# Nanobody substitutions against bacterial thioredoxin

The target is bacterial thioredoxin: MNEITDNTYKDELAVIQPVILDFWAPWCQPCHAIAPVVEAIAAKYQDRIKICKVNADDNPLLTVKYDVRGLPTLILIKNSRAIDRRVGLVSQTHIESMIDHHSPTAALDEVTHAI

The starting nanobody, numbered sequentially like the target, is: QVQLQESGGGLVAAGGSLRLSCAASGNTSGIYLMGWYRQAPGKERELVASIGPKGYALYADSVKGRFTISRDNAKNTVYLAMASLKPEDTAVYYCAAADKSSGSGFFDREETFNYWGQGTQVTVSS

A model of the two together, with the target as the first chain:
Amino acid sequence: MNEITDNTYKDELAVIQPVILDFWAPWCQPCHAIAPVVEAIAAKYQDRIKICKVNADDNPLLTVKYDVRGLPTLILIKNSRAIDRRVGLVSQTHIESMIDHHSPTAALDEVTHAI
Amino acid sequence: QVQLQESGGGLVAAGGSLRLSCAASGNTSGIYLMGWYRQAPGKERELVASIGPKGYALYADSVKGRFTISRDNAKNTVYLAMASLKPEDTAVYYCAAADKSSGSGFFDREETFNYWGQGTQVTVSS
Repeated sequence: MNEITDNTYKDELAVIQPVILDFWAPWCQPCHAIAPVVEAIAAKYQDRIKICKVNADDNPLLTVKYDVRGLPTLILIKNSRAIDRRVGLVSQTHIESMIDHHSPTAALDEVTHAI
Repeated sequence: QVQLQESGGGLVAAGGSLRLSCAASGNTSGIYLMGWYRQAPGKERELVASIGPKGYALYADSVKGRFTISRDNAKNTVYLAMASLKPEDTAVYYCAAADKSSGSGFFDREETFNYWGQGTQVTVSS
């Protein structure tokens, strides 16, 4: 998964795909608990979304820009705009619901029907 | 066991400035979050600002641009520089700290903070 910083975020977010920003910190125990879930989602959704990690301790501009008030925070970015978020230790189902609500899964079904 | 001691409160005219200090002592090695809360008479205690180990800070909307939180990890001390003070800033200001035993990732929730000072009065006259 890509790590982005206060210095790189403009280039990393300039993509057509929706982006999830995963705000974390080394001292954050629930961040360590959610990390395997986020990695599983990254593998499952790799063609549909881009997942990037932001160390909140090292990147105060991004943390303030997105009004991050707790960790972990997952922020869904679409068309360079924050459109949804989940805060704290949330289930894989809740994160997938967020992605599926804002991203079409129908694109895969449309390929199936393209004969 | 962590003890927090506030200093720097007092009476100040509107438009004036104060700097609060809070020193942590005792078993401080696990502290990751420090902050300031305030409570005016008849009101609920509210967050003023909090700050993480590397200086990442949050502010209440009512104090943004006027107050600055900072932290000296070598001295285990947190500071609140208050400028452009208004009568509505009158309150008891409490220092707060959190260690890993809180189990919380939230920076702005009162329940996150395990340790509290006794408070220092700030009074802003009109």

All structures and binding effects described here are computed predictions, not measurements.

## Round 1: G to L at position 52

G52, in the nanobody's CDR2, has no side chain and makes no consistent contact with the target. With leucine in its place, the design is predicted to bind better and becomes the parent, the design on which later substitutions are made.

L52 rests against the target's W27, and the nanobody's F107 gains a contact with target V68. Leucine probably fills unused space beside the tryptophan, covering some of its nonpolar surface.

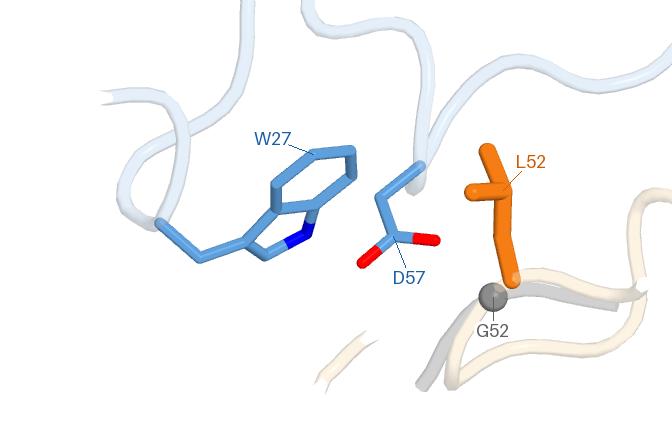
G to L at position 52 beside target W27 and D57, with the old side chain in gray, the new one in orange and target residues in blue. Only one of the repeated predictions is pictured each time, with dashes for its possible hydrogen bonds; a bond that most other predictions lack is treated as absent in the text.

## Round 2: F to T at position 106

The ring of F106, in CDR3, lies against V87 on a strand of the target. The predicted effect of threonine is negative, so the parent stays.

T106 only grazes target R69, G70 and L71, and the V87 contact is gone. That loss may contribute, or a polar side chain that branches close to the backbone may suit this loop poorly.

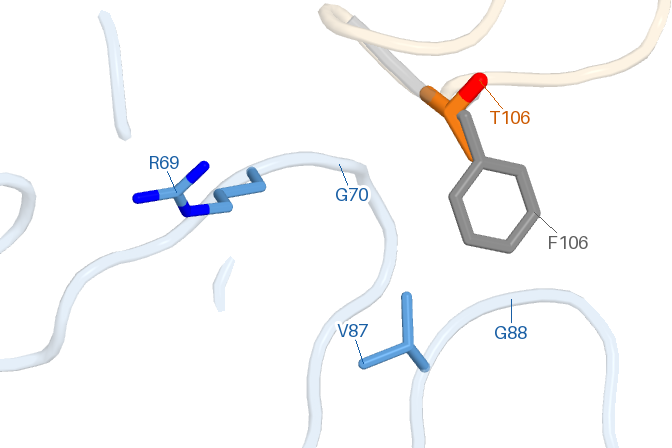
F to T at position 106, with target R69, G70, V87 and G88.

## Round 3: Y to A at position 32, K to R at 100, F to G at 106

In the parent, Y32 of CDR1 and K100 of CDR3 both touch the target's W27, while F106 meets its V87. Together, the substitutions leave predicted binding about the same, and they are not kept.

A32 and R100 still reach W27, but the nanobody's F107 no longer does. G106 merely brushes the target's R69 to L71 stretch. The ring at 106 therefore seems dispensable in this combination, although the other substitutions could be offsetting its loss.

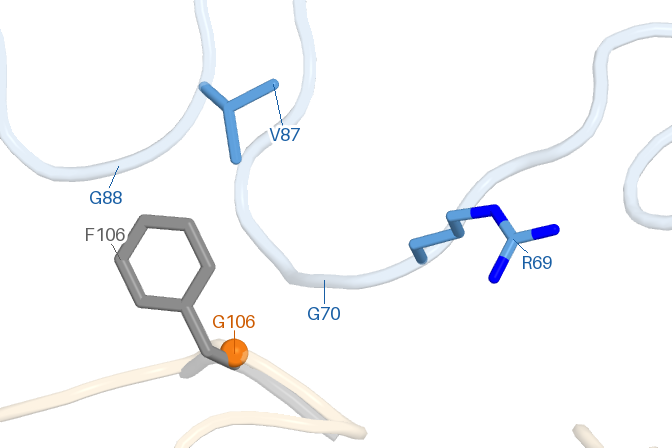
F to G at position 106, with target R69, G70, V87 and G88.

## Round 4: L to T at position 58

L58, in CDR2, leans on the target's R69. Threonine is expected to hurt, and leucine is retained.

T58 hardly reaches the arginine. Although arginine ends in a charge, its stem is a nonpolar surface, which the longer leucine probably covers better.

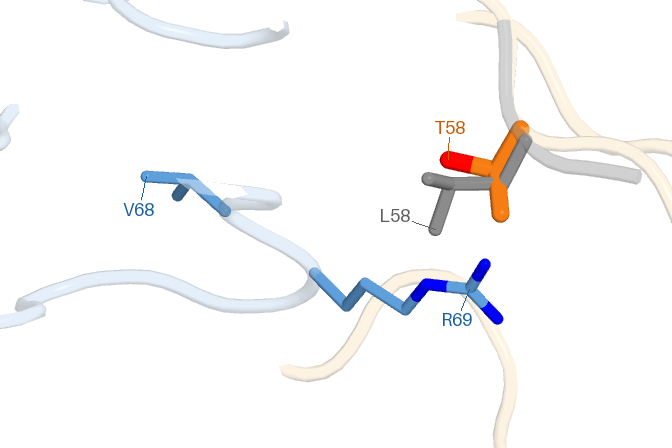
L to T at position 58, next to target V68 and R69.

## Round 5: Y to F at position 32, G to S at 55, S to L at 104

Y32 sits against the target's W27. Neither G55 in CDR2 nor S104 in CDR3 has a lasting contact with the target. This design is predicted to bind far better, and all three substitutions pass into the new parent.

F32 keeps the W27 contact, S55 stays clear of the target, and L104 lightly touches target P30. Removing the tyrosine hydroxyl may suit the nonpolar patch around W27, and the other changes may influence loop shape. Still, the contacts change too little to explain so large a gain, and no single substitution can take the credit.

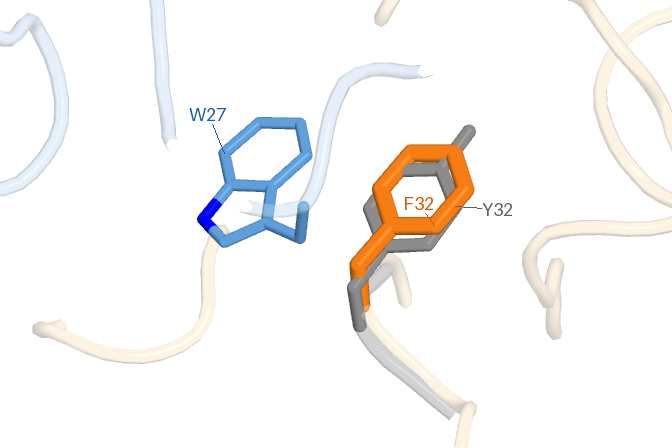
Y to F at position 32, beside target W27.

## Round 6: F to I at position 32, Y to R at 56, F to S at 106

F32 contacts the target's W27, and F106 now meets both V87 and G88. Y56, in CDR2, lies on the target's helical T63 and V64 and hydrogen-bonds to the backbone of V68. The predicted effect is strongly negative, and the parent is unchanged.

No reliable binding pose emerges, so the new contacts are unknown. Since round 3 tolerates small residues at 32 and 106, suspicion falls on position 56, where arginine may reproduce neither tyrosine's flat ring nor its hydrogen bond. The substitution is not tested alone, however.

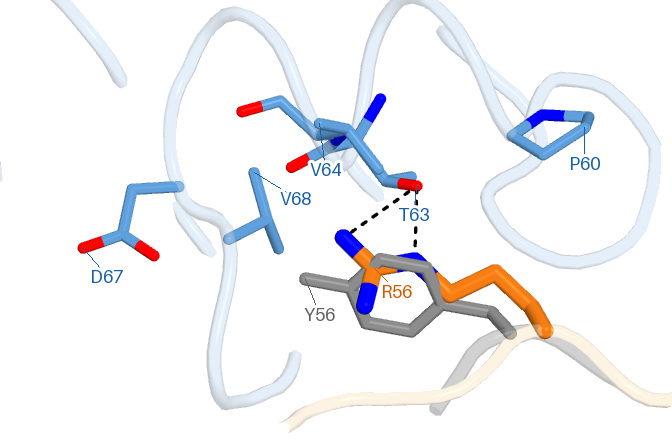
Y to R at position 56, with target P60, T63, V64, D67 and V68.

## Round 7: F to S at position 107

F107, in CDR3, nestles among the target's W27, V68, R69, G70 and L71, and its backbone hydrogen-bonds to that of R69. Serine is expected to hurt badly and is not adopted.

The model cannot place this variant on the target with confidence. Serine could in principle keep the backbone bond, so the likely loss is the large nonpolar ring that bridges W27 and the neighboring target loop.

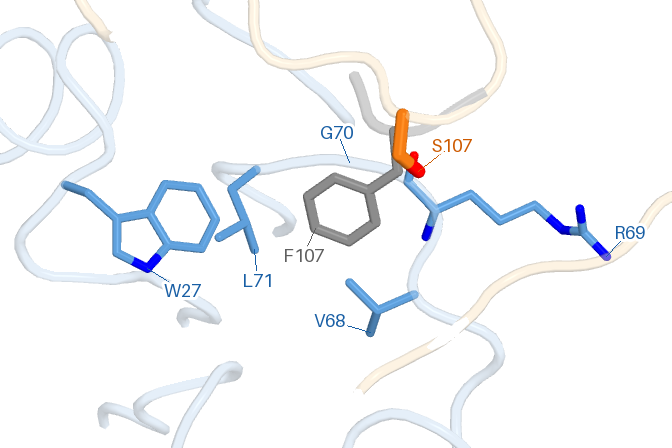
F to S at position 107, overlaid on the parent's pose, with target W27 and V68 through L71.

## Round 8: G to L at position 103, F to L at 107, D to N at 108

Within CDR3, G103 skims the target's P30, F107 sits between W27 and the V68 to L71 loop, and D108 forms a salt bridge with R69. The variant is predicted to bind far worse, so the parent stands.

There is no trustworthy pose to inspect. Leucine at 107 is nonpolar but lacks a flat ring, asparagine removes the charge that pairs with R69, and a side chain at 103 may restrict the loop. Any of these could be responsible.

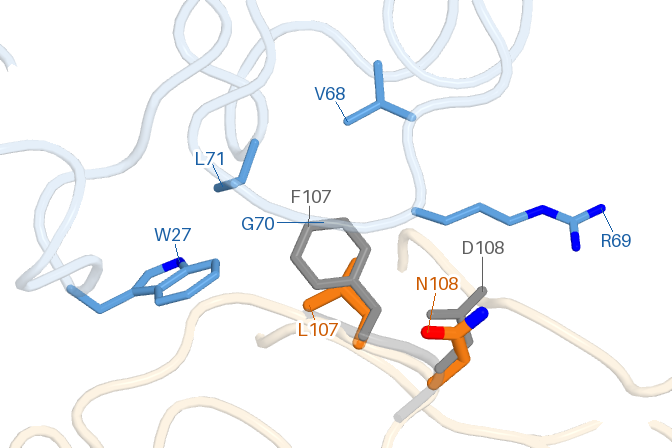
F to L at position 107 and D to N at 108, with target W27 and V68 through L71.

## Round 9: G to D at position 105

G105, in CDR3, makes a backbone-to-backbone hydrogen bond with the target's L71. Aspartate has a large negative predicted effect, and glycine stays.

The hydrogen bond survives, and D105 presses against target P30 and L71, while the nanobody's F106 loses target G88. More contact is not necessarily better: where the backbones come this close, a side chain may push the loop out of position. A charge beside nonpolar residues could add to the cost.

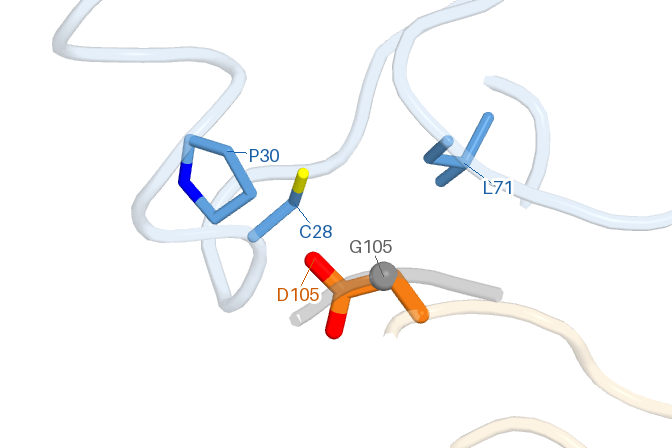
G to D at position 105, near target C28, P30 and L71.

## Round 10: F to Y at position 32, K to P at 100, G to P at 105

F32 rests on the target's W27, K100 now touches its Q29, and G105 bonds to the L71 backbone. These substitutions are expected to hurt greatly, and none is carried forward.

Y32 still meets W27, but P100 has no stable target contact. P105 retains the L71 bond and touches G88, while the nanobody's F106 loses G88 and F107 loses V68. Proline restricts backbone angles, so the pair may reshape CDR3, though their effect cannot be separated from that of restoring tyrosine.

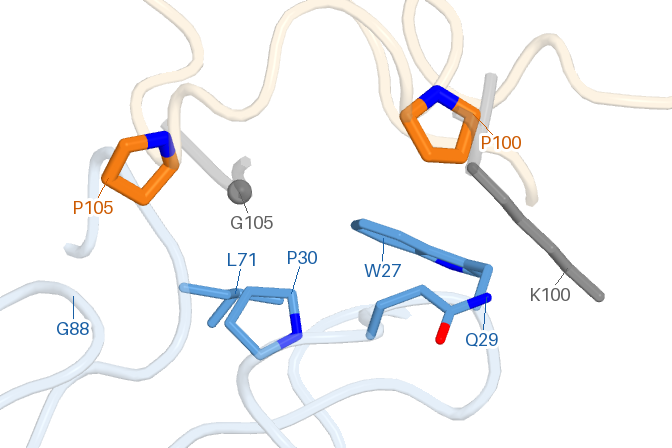
G to P at position 105 and K to P at 100, with target W27, Q29, P30, L71 and G88.

## Round 11: L to S at position 58, L to I at 104, F to Q at 107

L58 covers the target's R69, L104 just reaches P30, and F107 spans W27 and the V68 to L71 loop. Predicted binding is much worse, leaving the parent in place.

The variant has no dependable docked arrangement. Small polar residues at 58 and 107 each hurt alone in earlier rounds, so lost nonpolar contact at both is a plausible cause. The role of isoleucine at 104 remains unknown.

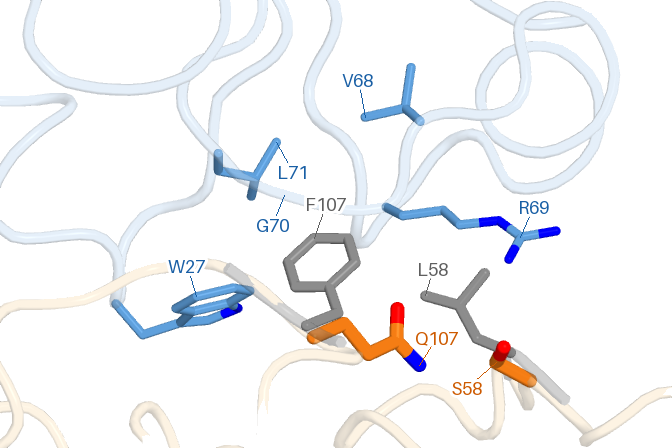
F to Q at position 107 and L to S at 58, with target W27 and V68 through L71.

## Round 12: K to N at position 54, G to L at 105, F to W at 106

K54, in CDR2, forms a salt bridge with the target's D58 and lies against D57, to which its backbone hydrogen-bonds. G105 bonds to target L71, and F106 touches V87 and G88. The combined predicted effect is sharply negative, and the set is dropped.

N54 hydrogen-bonds to the backbone of target A56 and D57 but loses the salt bridge, and the nanobody's P53 comes away from W27 and D57. L105 keeps the L71 bond and meets P30, while W106 holds V87 without G88. Both the missing charge pair and crowding at 105 could contribute.

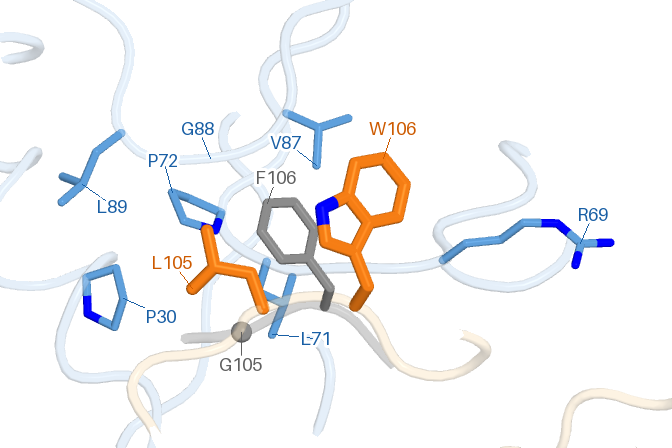
G to L at position 105 and F to W at 106, with target P30, R69, L71, P72 and V87 through L89.

## Round 13: G to Q at position 105

The parent's G105 touches the target through its backbone bond to L71. With glutamine here, the nanobody is predicted to bind far worse, so glycine is kept.

Q105 preserves that bond and contacts target P30. The nanobody's L52 and S55 gain contacts with target D57, but F106 loses G88 and F107 loses V68. Because neutral glutamine fares badly too, charge alone is unlikely to explain the aspartate result. The position seems to need glycine's small size or backbone freedom.

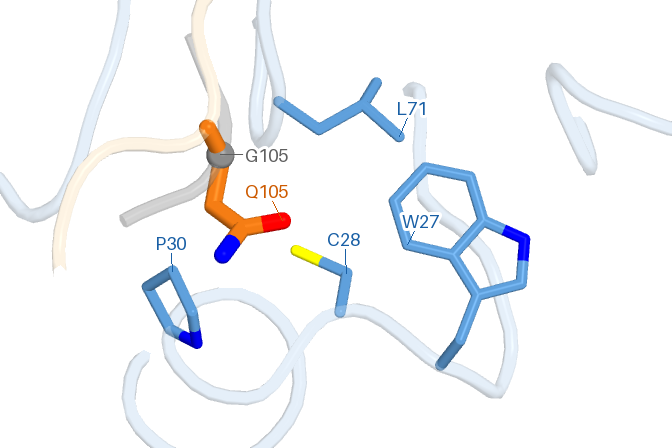
G to Q at position 105, with target W27, C28, P30 and L71.

## Round 14: L to N at position 52, G to F at 103, D to W at 108

L52 lies on the target's W27, G103 grazes P30, and D108 pairs with R69. The trio is expected to hurt severely and is not retained.

The prediction settles on no convincing pose. The substitutions put a polar group beside W27, add bulk near P30 and remove a salt bridge. As in round 8, positions 103 and 108 change together, so neither can be judged alone.

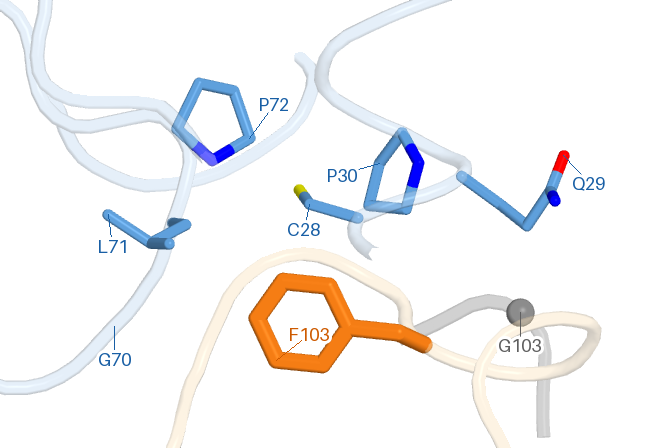
G to F at position 103, overlaid on the parent's pose, with target C28 through P30 and G70 through P72.

## Round 15: F to T at position 107

F107 contacts the target's W27 and V68 through L71, with a backbone bond to R69. For threonine, the predicted effect is heavily negative, and phenylalanine remains.

Again the binding pose is unresolved. Threonine offers only a methyl group more than serine, apparently too little to stand in for the ring.

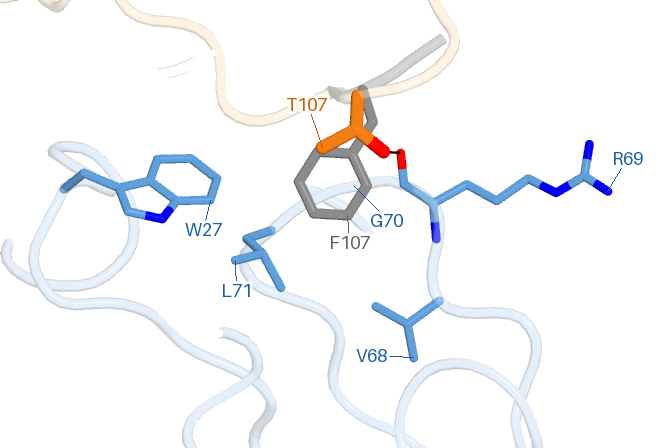
F to T at position 107, with target W27 and V68 through L71.

## Round 16: L to F at position 52

L52 sits against the target's W27. The phenylalanine variant is predicted to bind much worse, so leucine stays.

F52 touches target W27, A56 and D57, and the nanobody's Y56 gains target P60. Meanwhile P53 loses target D57, F106 loses G88 and F107 loses V68. The ring probably overfills the space that leucine fits, shifting the nanobody enough to disturb CDR3 as well.

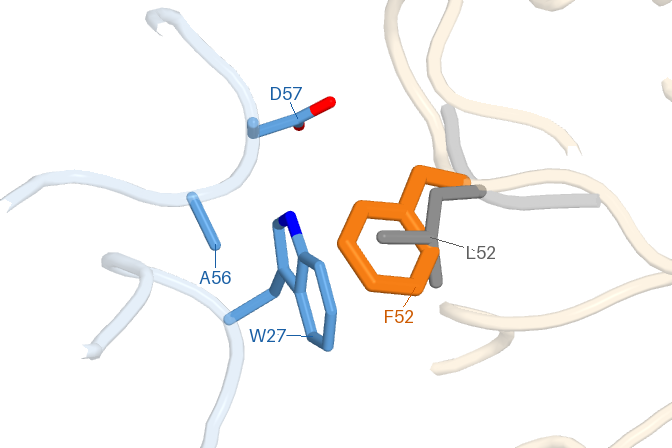
L to F at position 52, with target W27, A56 and D57.

## Round 17: L to W at position 52, Y to T at 56, G to R at 103

L52 contacts the target's W27, and G103 brushes P30. Y56 rests on target T63 and V64 and bonds to the V68 backbone. These changes are expected to hurt a great deal, and the parent is kept.

W52 reaches target W27, A56, T63 and L71. T56 loses the hydrogen bond and only skims target A56, P60 and T63, while R103 still just grazes P30. The nanobody's F106 loses G88, and F107 loses V68 and R69. Excess bulk at 52 would fit round 16, though losing the tyrosine may matter too.

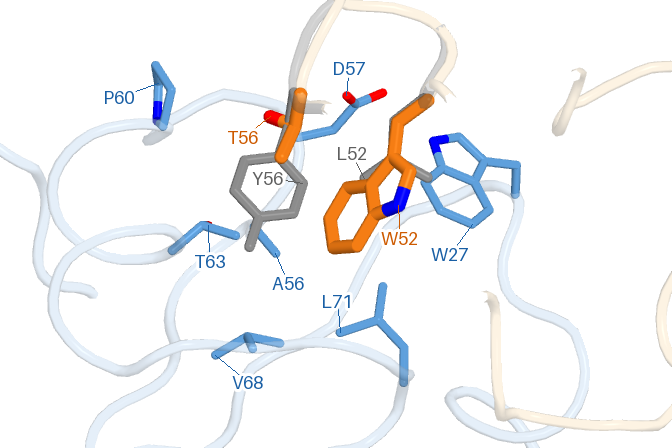
L to W at position 52 and Y to T at 56, with target W27, A56, D57, P60, T63, V68 and L71.

## What this thioredoxin wants from a binder

The best design overall comes from round 5: QVQLQESGGGLVAAGGSLRLSCAASGNTSGIFLMGWYRQAPGKERELVASILPKSYALYADSVKGRFTISRDNAKNTVYLAMASLKPEDTAVYYCAAADKSSGLGFFDREETFNYWGQGTQVTVSS

It carries G to L at position 52, Y to F at 32, G to S at 55 and S to L at 104. It is predicted to bind far better than the starting nanobody, with moderate confidence in the modelled interface.

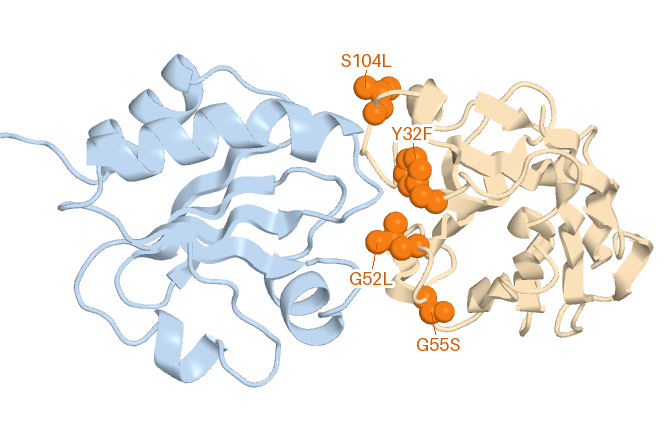
The final complex, with the target in pale blue, the nanobody in pale orange and side chains that differ from the start as orange spheres.

The predictions favor nonpolar coverage of the target's W27 and its V68 to L71 loop. Phenylalanine at nanobody position 107 bridges them, and no replacement tried there yields a reliable pose. Position 52 favors a medium-sized leucine over both glycine and an aromatic ring, with F32 and P53 also touching W27. Position 105 favors glycine, where the nanobody's backbone bonds to target L71.

Around this core, leucine at 58 is preferred to threonine against target R69. F106 covers target V87 and G88, though it seems less essential than F107. The best design also keeps Y56 against the target's T63 and V64, and salt bridges from K54 to target D58 and from D108 to target R69. The evidence for these last positions is weaker because they change only in combinations.

The predictions argue against shrinking 107, adding a side chain at 105, putting large rings at 52, or using threonine at 58 or 106. A substitution that gains contacts locally can still be predicted to bind worse, especially when CDR3 loses its own.